The target is a DUF3848 domain-containing protein from Oscillospiraceae: MDYCKELQDKLEESYHQLIQRWMASTSEQLIEAAEEISAAQFIYHNLADSIHEEDAAFLFHLDDPLETMTNKWIEENGWGIVHDEEIRHCIYSLREETEEFCMEPQL

The starting design is a 74-residue minibinder: SFFFFSFSDDPEEAFETFKKLLKKLKENGGSPEDFQELFFPFFRVLKRLGKNFSPENREKIRDIFIAHLRFASN

Co-folded model of the target and the binder:
């Protein structure tokens, strides 16, 4: 199984659902969602190019990898930073927070 | 990079500037990343000044966002 491909398919499904929701939103709702819109688009377009297969496997097993990474990006970076190295930092932080993930035994 | 660009605190002037920059970017064949860099600082001013925009301009801004979302989804 190619986890990078499977993750991309999962991200694409989530992203299209977000687009449909935003297209149905009022102008006030869109203004309130502007940070989420910007972050989700950045993550969607840049995540797969920034990760290794092990990261893809970890993210694939989340219920909604796009939503999770978008929220983490906003928490860690807010409006200020658009660097792909920060994507890997967000994944590292998620791994540190999850009891389901062990970084040591595989070396 | 547009990330540090500062729009006017006057909502009408800020929106006119955004439309001019957006038109120029479209004419030059900008990438999705180029559009995101322009939209980011404008989103910041929208959050700060959102209720100060006229209802007509808020609907025009919505139409621009919807068009951008459709472009970015392709």
């Amino acid at each position: 199984m190619d986890y990078c491909k499977e993750l991309q398919d999962k991200l694409e499904e989530s992203y299209h659902q977000l687009i449909q929701r935003w297209m149905a939103s009022t102008s006030e709702q869109l203004i309130e969602a502007a940070e989420e819109i910007s972050a989700a688009q950045f993550i969607y377009h840049n995540l797969a190019d920034s990760i290794h297969e092990e990261d893809a496997a970890f993210l694939f097993h989340l219920d909604d990898p796009l939503e999770t990474m978008t929220n983490k990006w906003i928490e860690e970076n807010g409006w200020g930073i658009v660097h792909d190295e920060e994507i890997r930092h967000c994944i590292y932080s998620l791994r540190e927070e999850t009891e389901e993930f062990c970084m040591e035994p595989q070396l | 990079s547009f990330f540090f660009f500062s729009f006017s605190d006057d909502p009408e002037e800020a929106f006119e500037t955004f439309k001019k920059l957006l038109k120029k970017l479209k004419e030059n064949g900008g990438s999705p990343e180029d559009f995101q860099e322009l939209f980011f600082p404008f989103f910041r001013v929208l959050k700060r000044l959102g209720k100060n925009f006229s209802p007509e301009n808020r609907e025009k801004i919505r139409d621009i966002f919807i068009a951008h979302l459709r472009f970015a989804s392709n």

The site is mostly helical. Binder helix 3 lies along target Ile19, Trp22, Met23 and Leu30, while helix 2 covers target Ala34, Ile37 and Ser38 and reaches loop residue Trp79. Every structure and binding effect here is computed, not measured. All substitutions are in the binder, and target residues are identified as such.

## Candidate 1

F3Y changes a loop residue touching target Val82, Q36H one grazing target Ser38 and Phe42, and R58K one against target Ile31. Swapped into the starting design, they boost predicted binding and are carried forward.

Tyr3 has no lasting contact, but His36 hydrogen-bonds to target Ser38, and Lys58 adds a salt bridge to target Glu28. Either polar gain could be responsible.

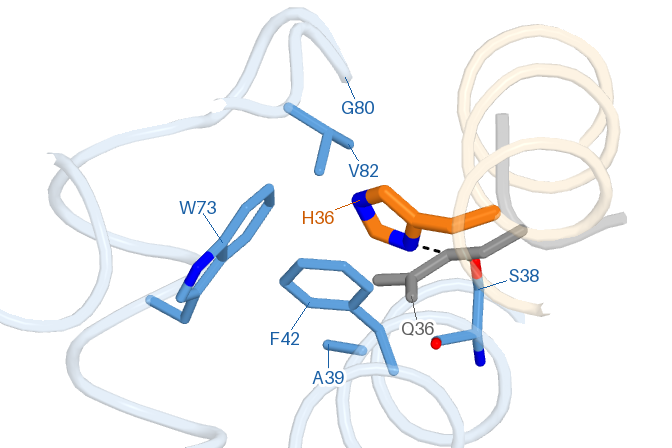
Q36H near target Ser38, Phe42 and Val82, with the old side chain gray, the new one orange and target residues blue. Only one of the repeated predictions is pictured each time, with dashes for its possible hydrogen bonds; the text follows the consensus of the predictions, so the two can differ.

## Candidate 2

E37P replaces a helix 2 glutamate resting against target Val82. The variant's predicted engagement fades, and it is set aside.

It cannot be placed reliably on the target. Proline lacks the amide hydrogen that helices use, so it may distort helix 2.

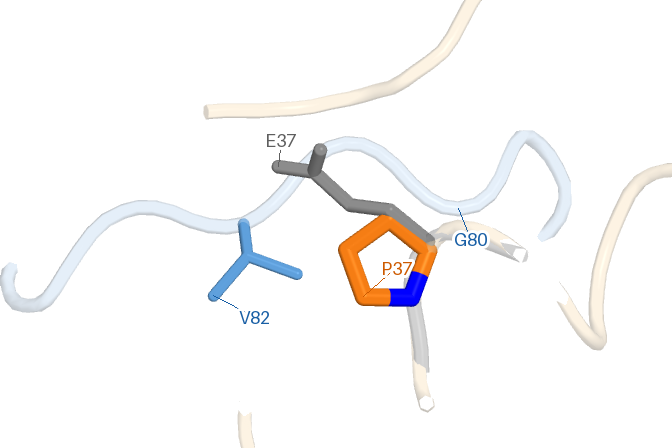
E37P beside target Gly80 and Val82.

## Candidate 3

E33R reverses a charge near target Phe42, Val82 and Asp84. F39L changes a residue brushing target Ser38, and L69V shortens one against target Ile19 and Trp22. Engineered into the best design so far, they loosen predicted binding.

The binding mode becomes uncertain. Lost hydrophobic bulk at 39 or 69 could matter, but neither is isolated.

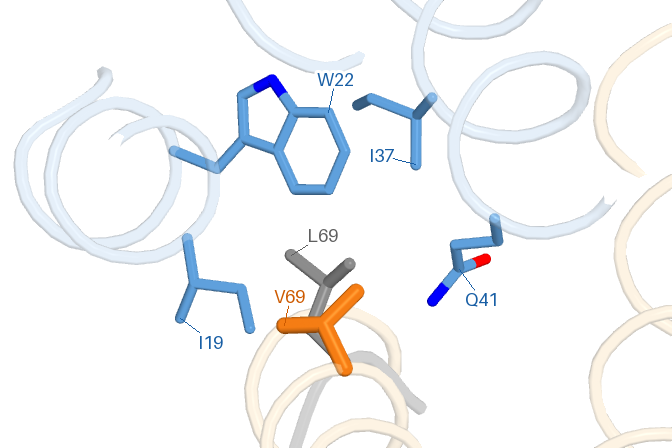
L69V among target Ile19, Trp22, Ile37 and Gln41.

## Candidate 4

R62Y replaces an arginine that hydrogen-bonds to the target backbone at Met23 and Ser25. The substitution impairs predicted binding.

Tyr62 lies against target Thr26, Ser27 and Leu30 without those bonds, and Glu59 loses its bond to target Ser27. Arginine can donate to several carbonyls at once, a job tyrosine probably cannot take over.

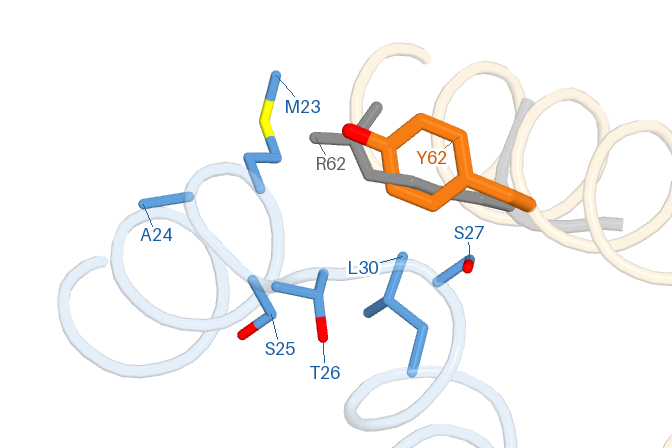
R62Y beside target Met23, Ser25, Thr26, Ser27 and Leu30.

## Candidate 5

E33M removes the acid near target Asp84, R44I replaces a salt-bridge partner of target Glu35, and L69E changes the leucine against target Ile19 and Trp22. Predicted engagement fades sharply.

No dependable complex emerges. Burying a carboxylate among hydrophobic groups would be costly, as might losing the salt bridge.

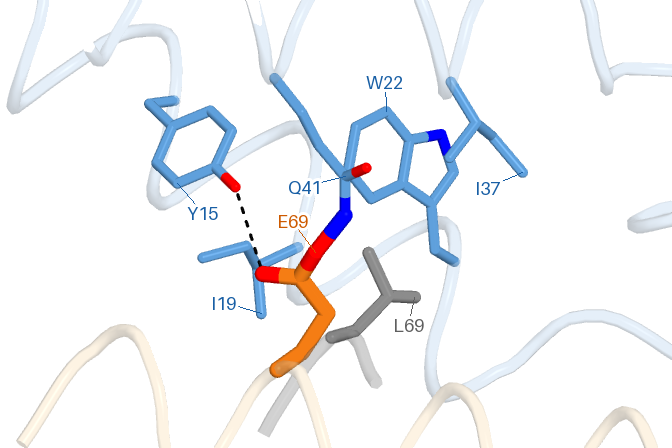
L69E among target Tyr15, Ile19, Trp22 and Ile37.

## Candidate 6

E59R replaces a hydrogen-bond partner of target Ser27, I66T a residue against target Met23 and Leu30, and L69M the neighbor of target Ile19 and Trp22. Together they greatly loosen predicted binding.

The binder's placement is unresolved. Polar threonine may suit this greasy patch poorly, though any of the three could be responsible.

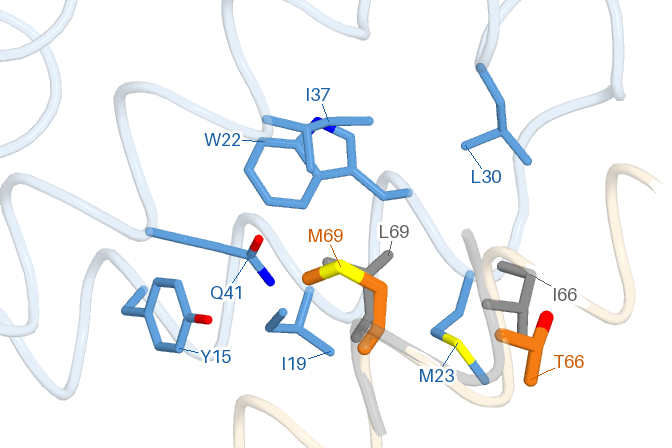
L69M and I66T near target Ile19, Trp22, Met23 and Leu30.

## Candidate 7

F65L replaces a ring lying against target Leu30 and Ala34. Swapped into the best design so far, it strongly boosts predicted binding and is kept.

Leu65 retains target Leu30, while Phe43 gains target Ile37 and Trp79, and Arg44 also reaches that tryptophan. The smaller side chain perhaps lets helix 2 settle differently. His36 loses its hydrogen bonds, so they appear dispensable.

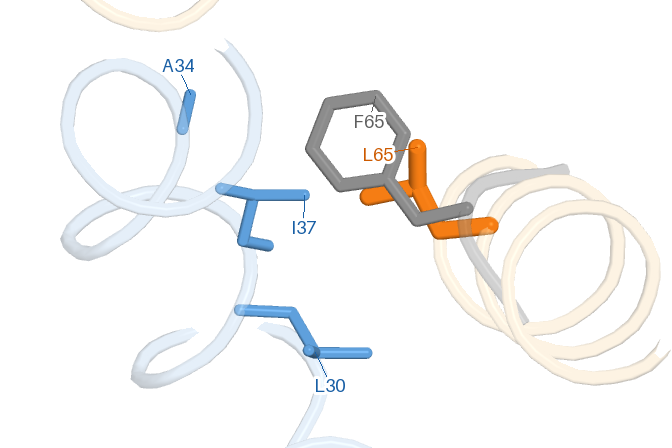
F65L beside target Leu30, Ala34 and Ile37.

## Candidate 8

H36N changes a residue now without steady contact. K47Y replaces a lysine that pairs with target Glu35 and touches target Trp79, and S73A a serine skimming target Tyr15, His16 and Ile19. Predicted engagement intensifies, and all three are carried forward.

Tyr47 lies against target Glu35 and Trp79, Ala73 meets target Ile19, and Asn36 grazes target His45. Aromatic packing and alanine's helix preference may outweigh the lost salt bridge, but their shares are unknown.

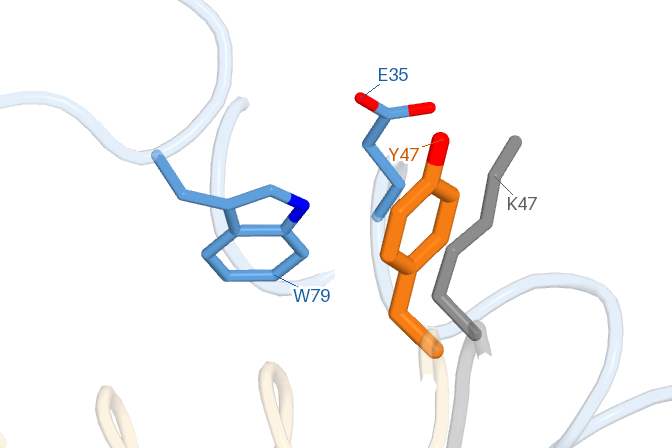
K47Y beside target Glu35 and Trp79.

## Candidate 9

L69I alters the branching of a side chain against target Ile19, Trp22 and Met23. It roughly preserves predicted binding, and Leu69 stays.

Ile69 trades target Met23 for Ile37, apparently an even exchange between equally sized hydrophobic residues.

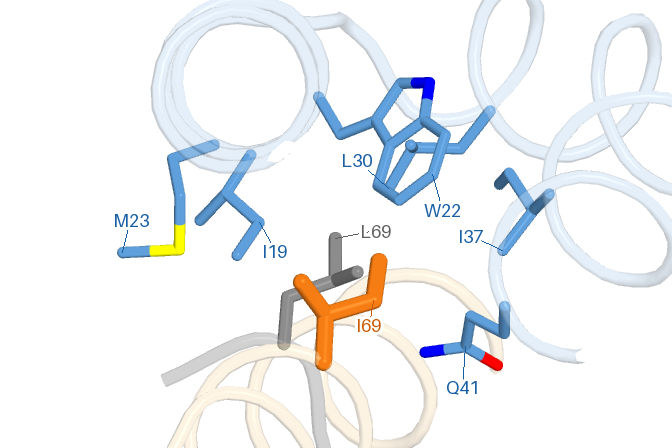
L69I among target Ile19, Trp22, Met23 and Ile37.

## Candidate 10

E33R, alone this time, changes a residue that no longer touches the target steadily. It does not appreciably alter predicted binding and is not adopted.

Arg33 makes no lasting contact either. This points toward F39L or L69V in candidate 3, although the background has since changed.

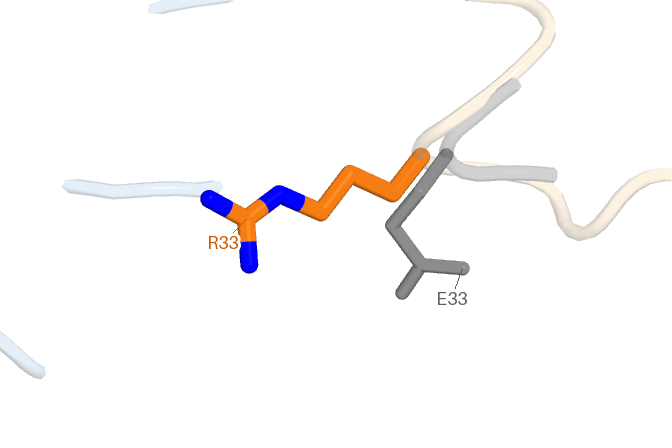
E33R, with no target residue close enough to be drawn.

## Candidate 11

V45T changes a residue with no steady target contact, R62A removes the arginine bonded to the target backbone, and A72L enlarges a residue grazing target Tyr15, Ile19 and Gln41. Predicted engagement fades.

Ala62 touches only target Ser27, Leu72 meets target Gln41, and Thr45 stays out of contact. Given R62Y, the missing backbone bonds are the likeliest cause.

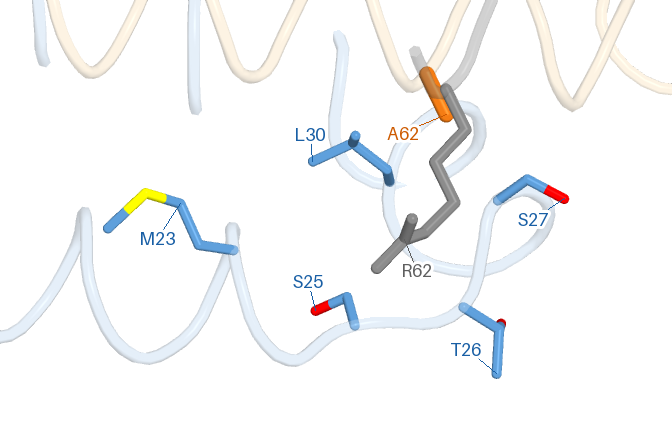
R62A near target Met23, Ser25, Ser27 and Leu30.

## Candidate 12

F40Y adds a hydroxyl to the ring against target Trp79, I66K changes the residue against target Met23 and Leu30, and L69I returns beside target Ile19 and Trp22. The set approximately preserves predicted binding and is not kept.

Tyr40 hydrogen-bonds to the target's Trp79 backbone. Lys66 keeps isoleucine's contacts, presumably through its aliphatic stem, and bonds to the target's Met23 backbone, which Arg62 releases. Gains and losses may cancel.

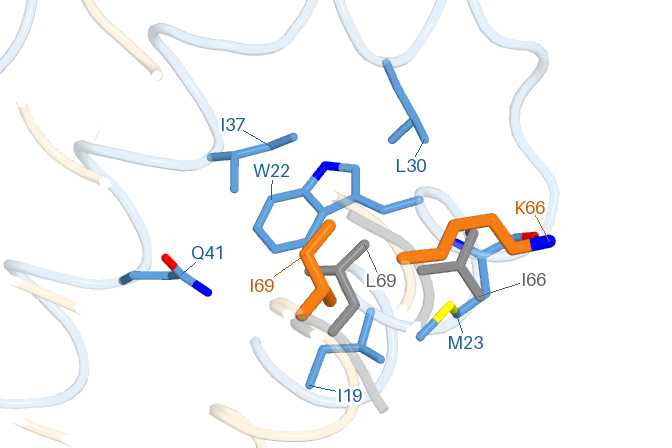
L69I and I66K near target Ile19, Trp22, Met23 and Leu30.

## Candidate 13

F43Y changes the ring against target Ala34, Ile37, Ser38 and Trp79. H68F replaces a hydrogen-bond partner of target Gln41, and A73S restores serine beside target Ile19. Swapped in together, they severely impair predicted binding.

Tyr43 bonds to target Gln41 but leaves Ala34, Phe68 only brushes that glutamine, and Ile66 loses target Leu30. The new hydroxyl may pull the ring out of place, though nothing isolates it.

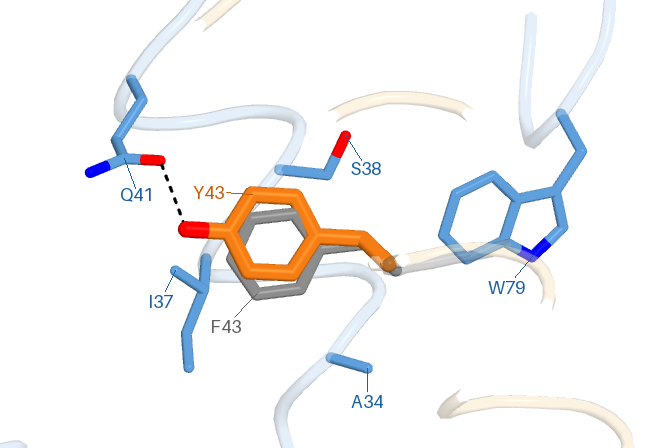
F43Y among target Ala34, Ile37, Ser38, Gln41 and Trp79.

## Candidate 14

E16D and F39S change residues without steady target contacts, and F40Y again modifies the partner of target Trp79. Predicted engagement falls steeply.

Tyr40 bonds to the target backbone at Trp79 and Gly80, Ile66 loses target Leu30, and Asp16 and Ser39 remain out of contact. Those contacts hardly explain so large a drop; Phe39 may support the binder's own fold.

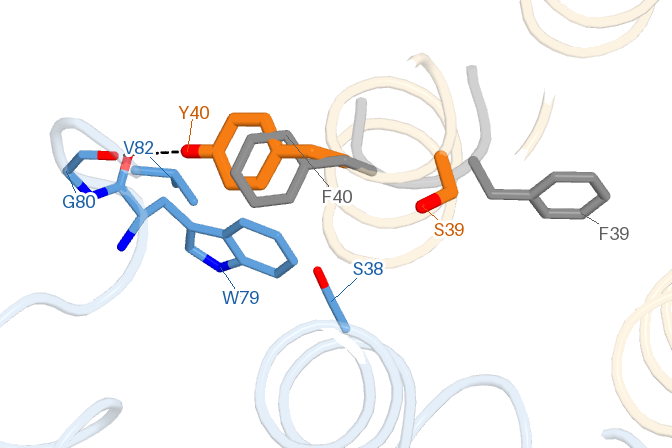
F40Y and F39S near target Ser38, Trp79, Gly80 and Val82.

## Candidate 15

F39S, still without a target partner, now joins F40Y at target Trp79 and L69I at target Ile19, Trp22 and Met23. The combination greatly loosens predicted binding.

Tyr40 again bonds to the target backbone, and Ile69 loses target Met23. Since F40Y and L69I were tolerated alongside I66K, suspicion falls on F39S, consistent with a structural role for Phe39.

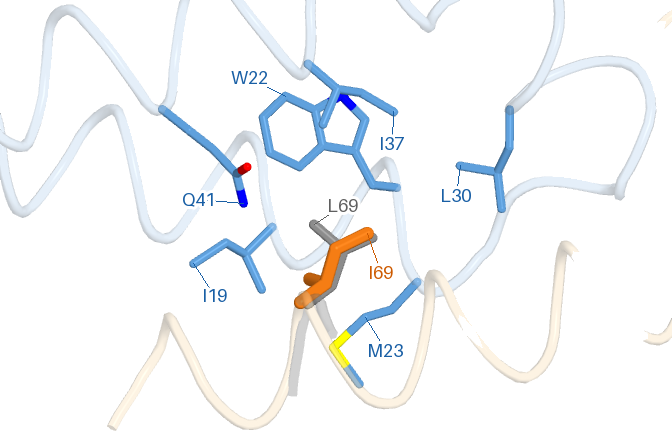
L69I near target Ile19, Trp22, Met23 and Ile37.

## Candidate 16

F40L changes the ring against target Trp79, L65F restores phenylalanine beside target Leu30, and H68F replaces the histidine bonded to target Gln41. They badly impair predicted binding.

Leu40 shifts to target Ser38 and Phe42, and Phe68 touches target Gln41 without bonding. Phe65 reaches target Ala34 and Ile37, while Phe43 loses target Ala34 and Trp79. This partly mirrors candidate 7, suggesting that Phe65 crowds Phe43, though the other substitutions may contribute.

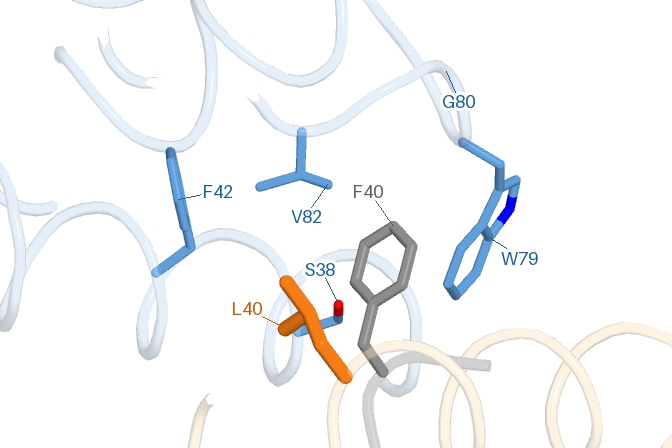
F40L near target Ser38, Phe42 and Trp79.

## Candidate 17

F40R and L65R put arginines at the contacts with target Trp79 and Leu30, accompanied by L69I beside target Ile19 and Trp22. Predicted engagement fades dramatically.

No trustworthy arrangement is found. L69I alone was neutral, so charge at one or both hydrophobic contacts is the probable cause.

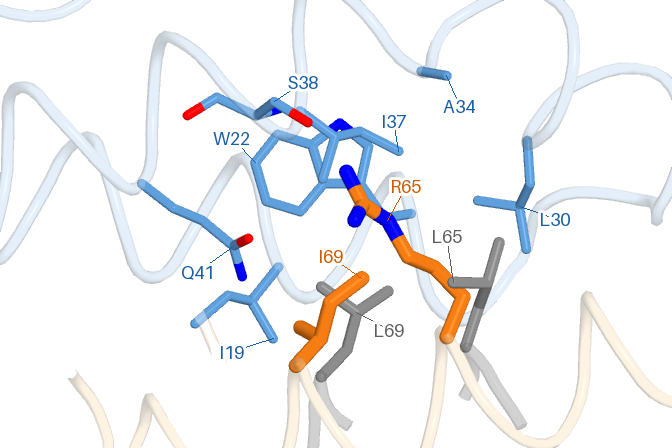
L69I and L65R among target Ile19, Trp22, Leu30, Ala34 and Ile37.

## What the target wants

Candidate 8 is the best overall, differing from the start by F3Y, Q36N, K47Y, R58K, F65L and S73A. Its interface is confidently modelled, and its predicted binding is far stronger.

Its sequence is: SFYFFSFSDDPEEAFETFKKLLKKLKENGGSPEDFNELFFPFFRVLYRLGKNFSPENKEKIRDILIAHLRFAAN

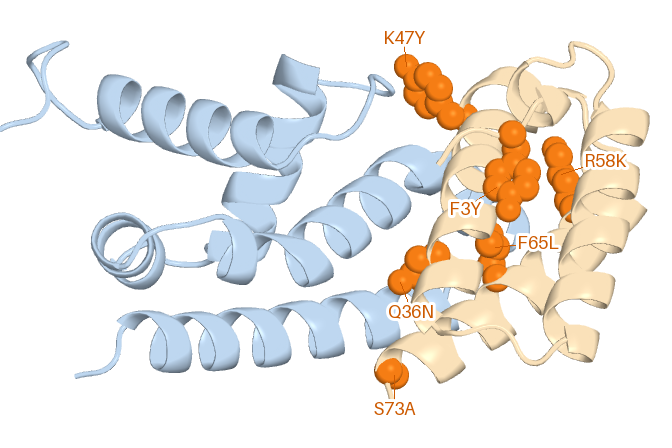
The final complex, target pale blue and binder pale orange, with side chains that differ from the start as orange spheres.

The predictions favor a hydrophobic face with polar anchors. On binder helix 3, that means leucine rather than phenylalanine at 65 against target Leu30, leucine or isoleucine at 69 against target Ile19 and Trp22, and a side chain with aliphatic bulk at 66. On helix 2, aromatic rings at 40, 43 and 47 gather around target Trp79, with Phe43 also covering target Ala34 and Ile37.

The best-supported anchor is Arg62, bonded to the target backbone. Lys58 near target Glu28, Glu59 at target Ser27 and His68 at target Gln41 look worth keeping, though none was changed alone.

The predictions argue against proline at 37 and, less directly, against charge at 40, 65 or 69. They also discourage shrinking Phe39, which seems to matter even without steadily touching the target.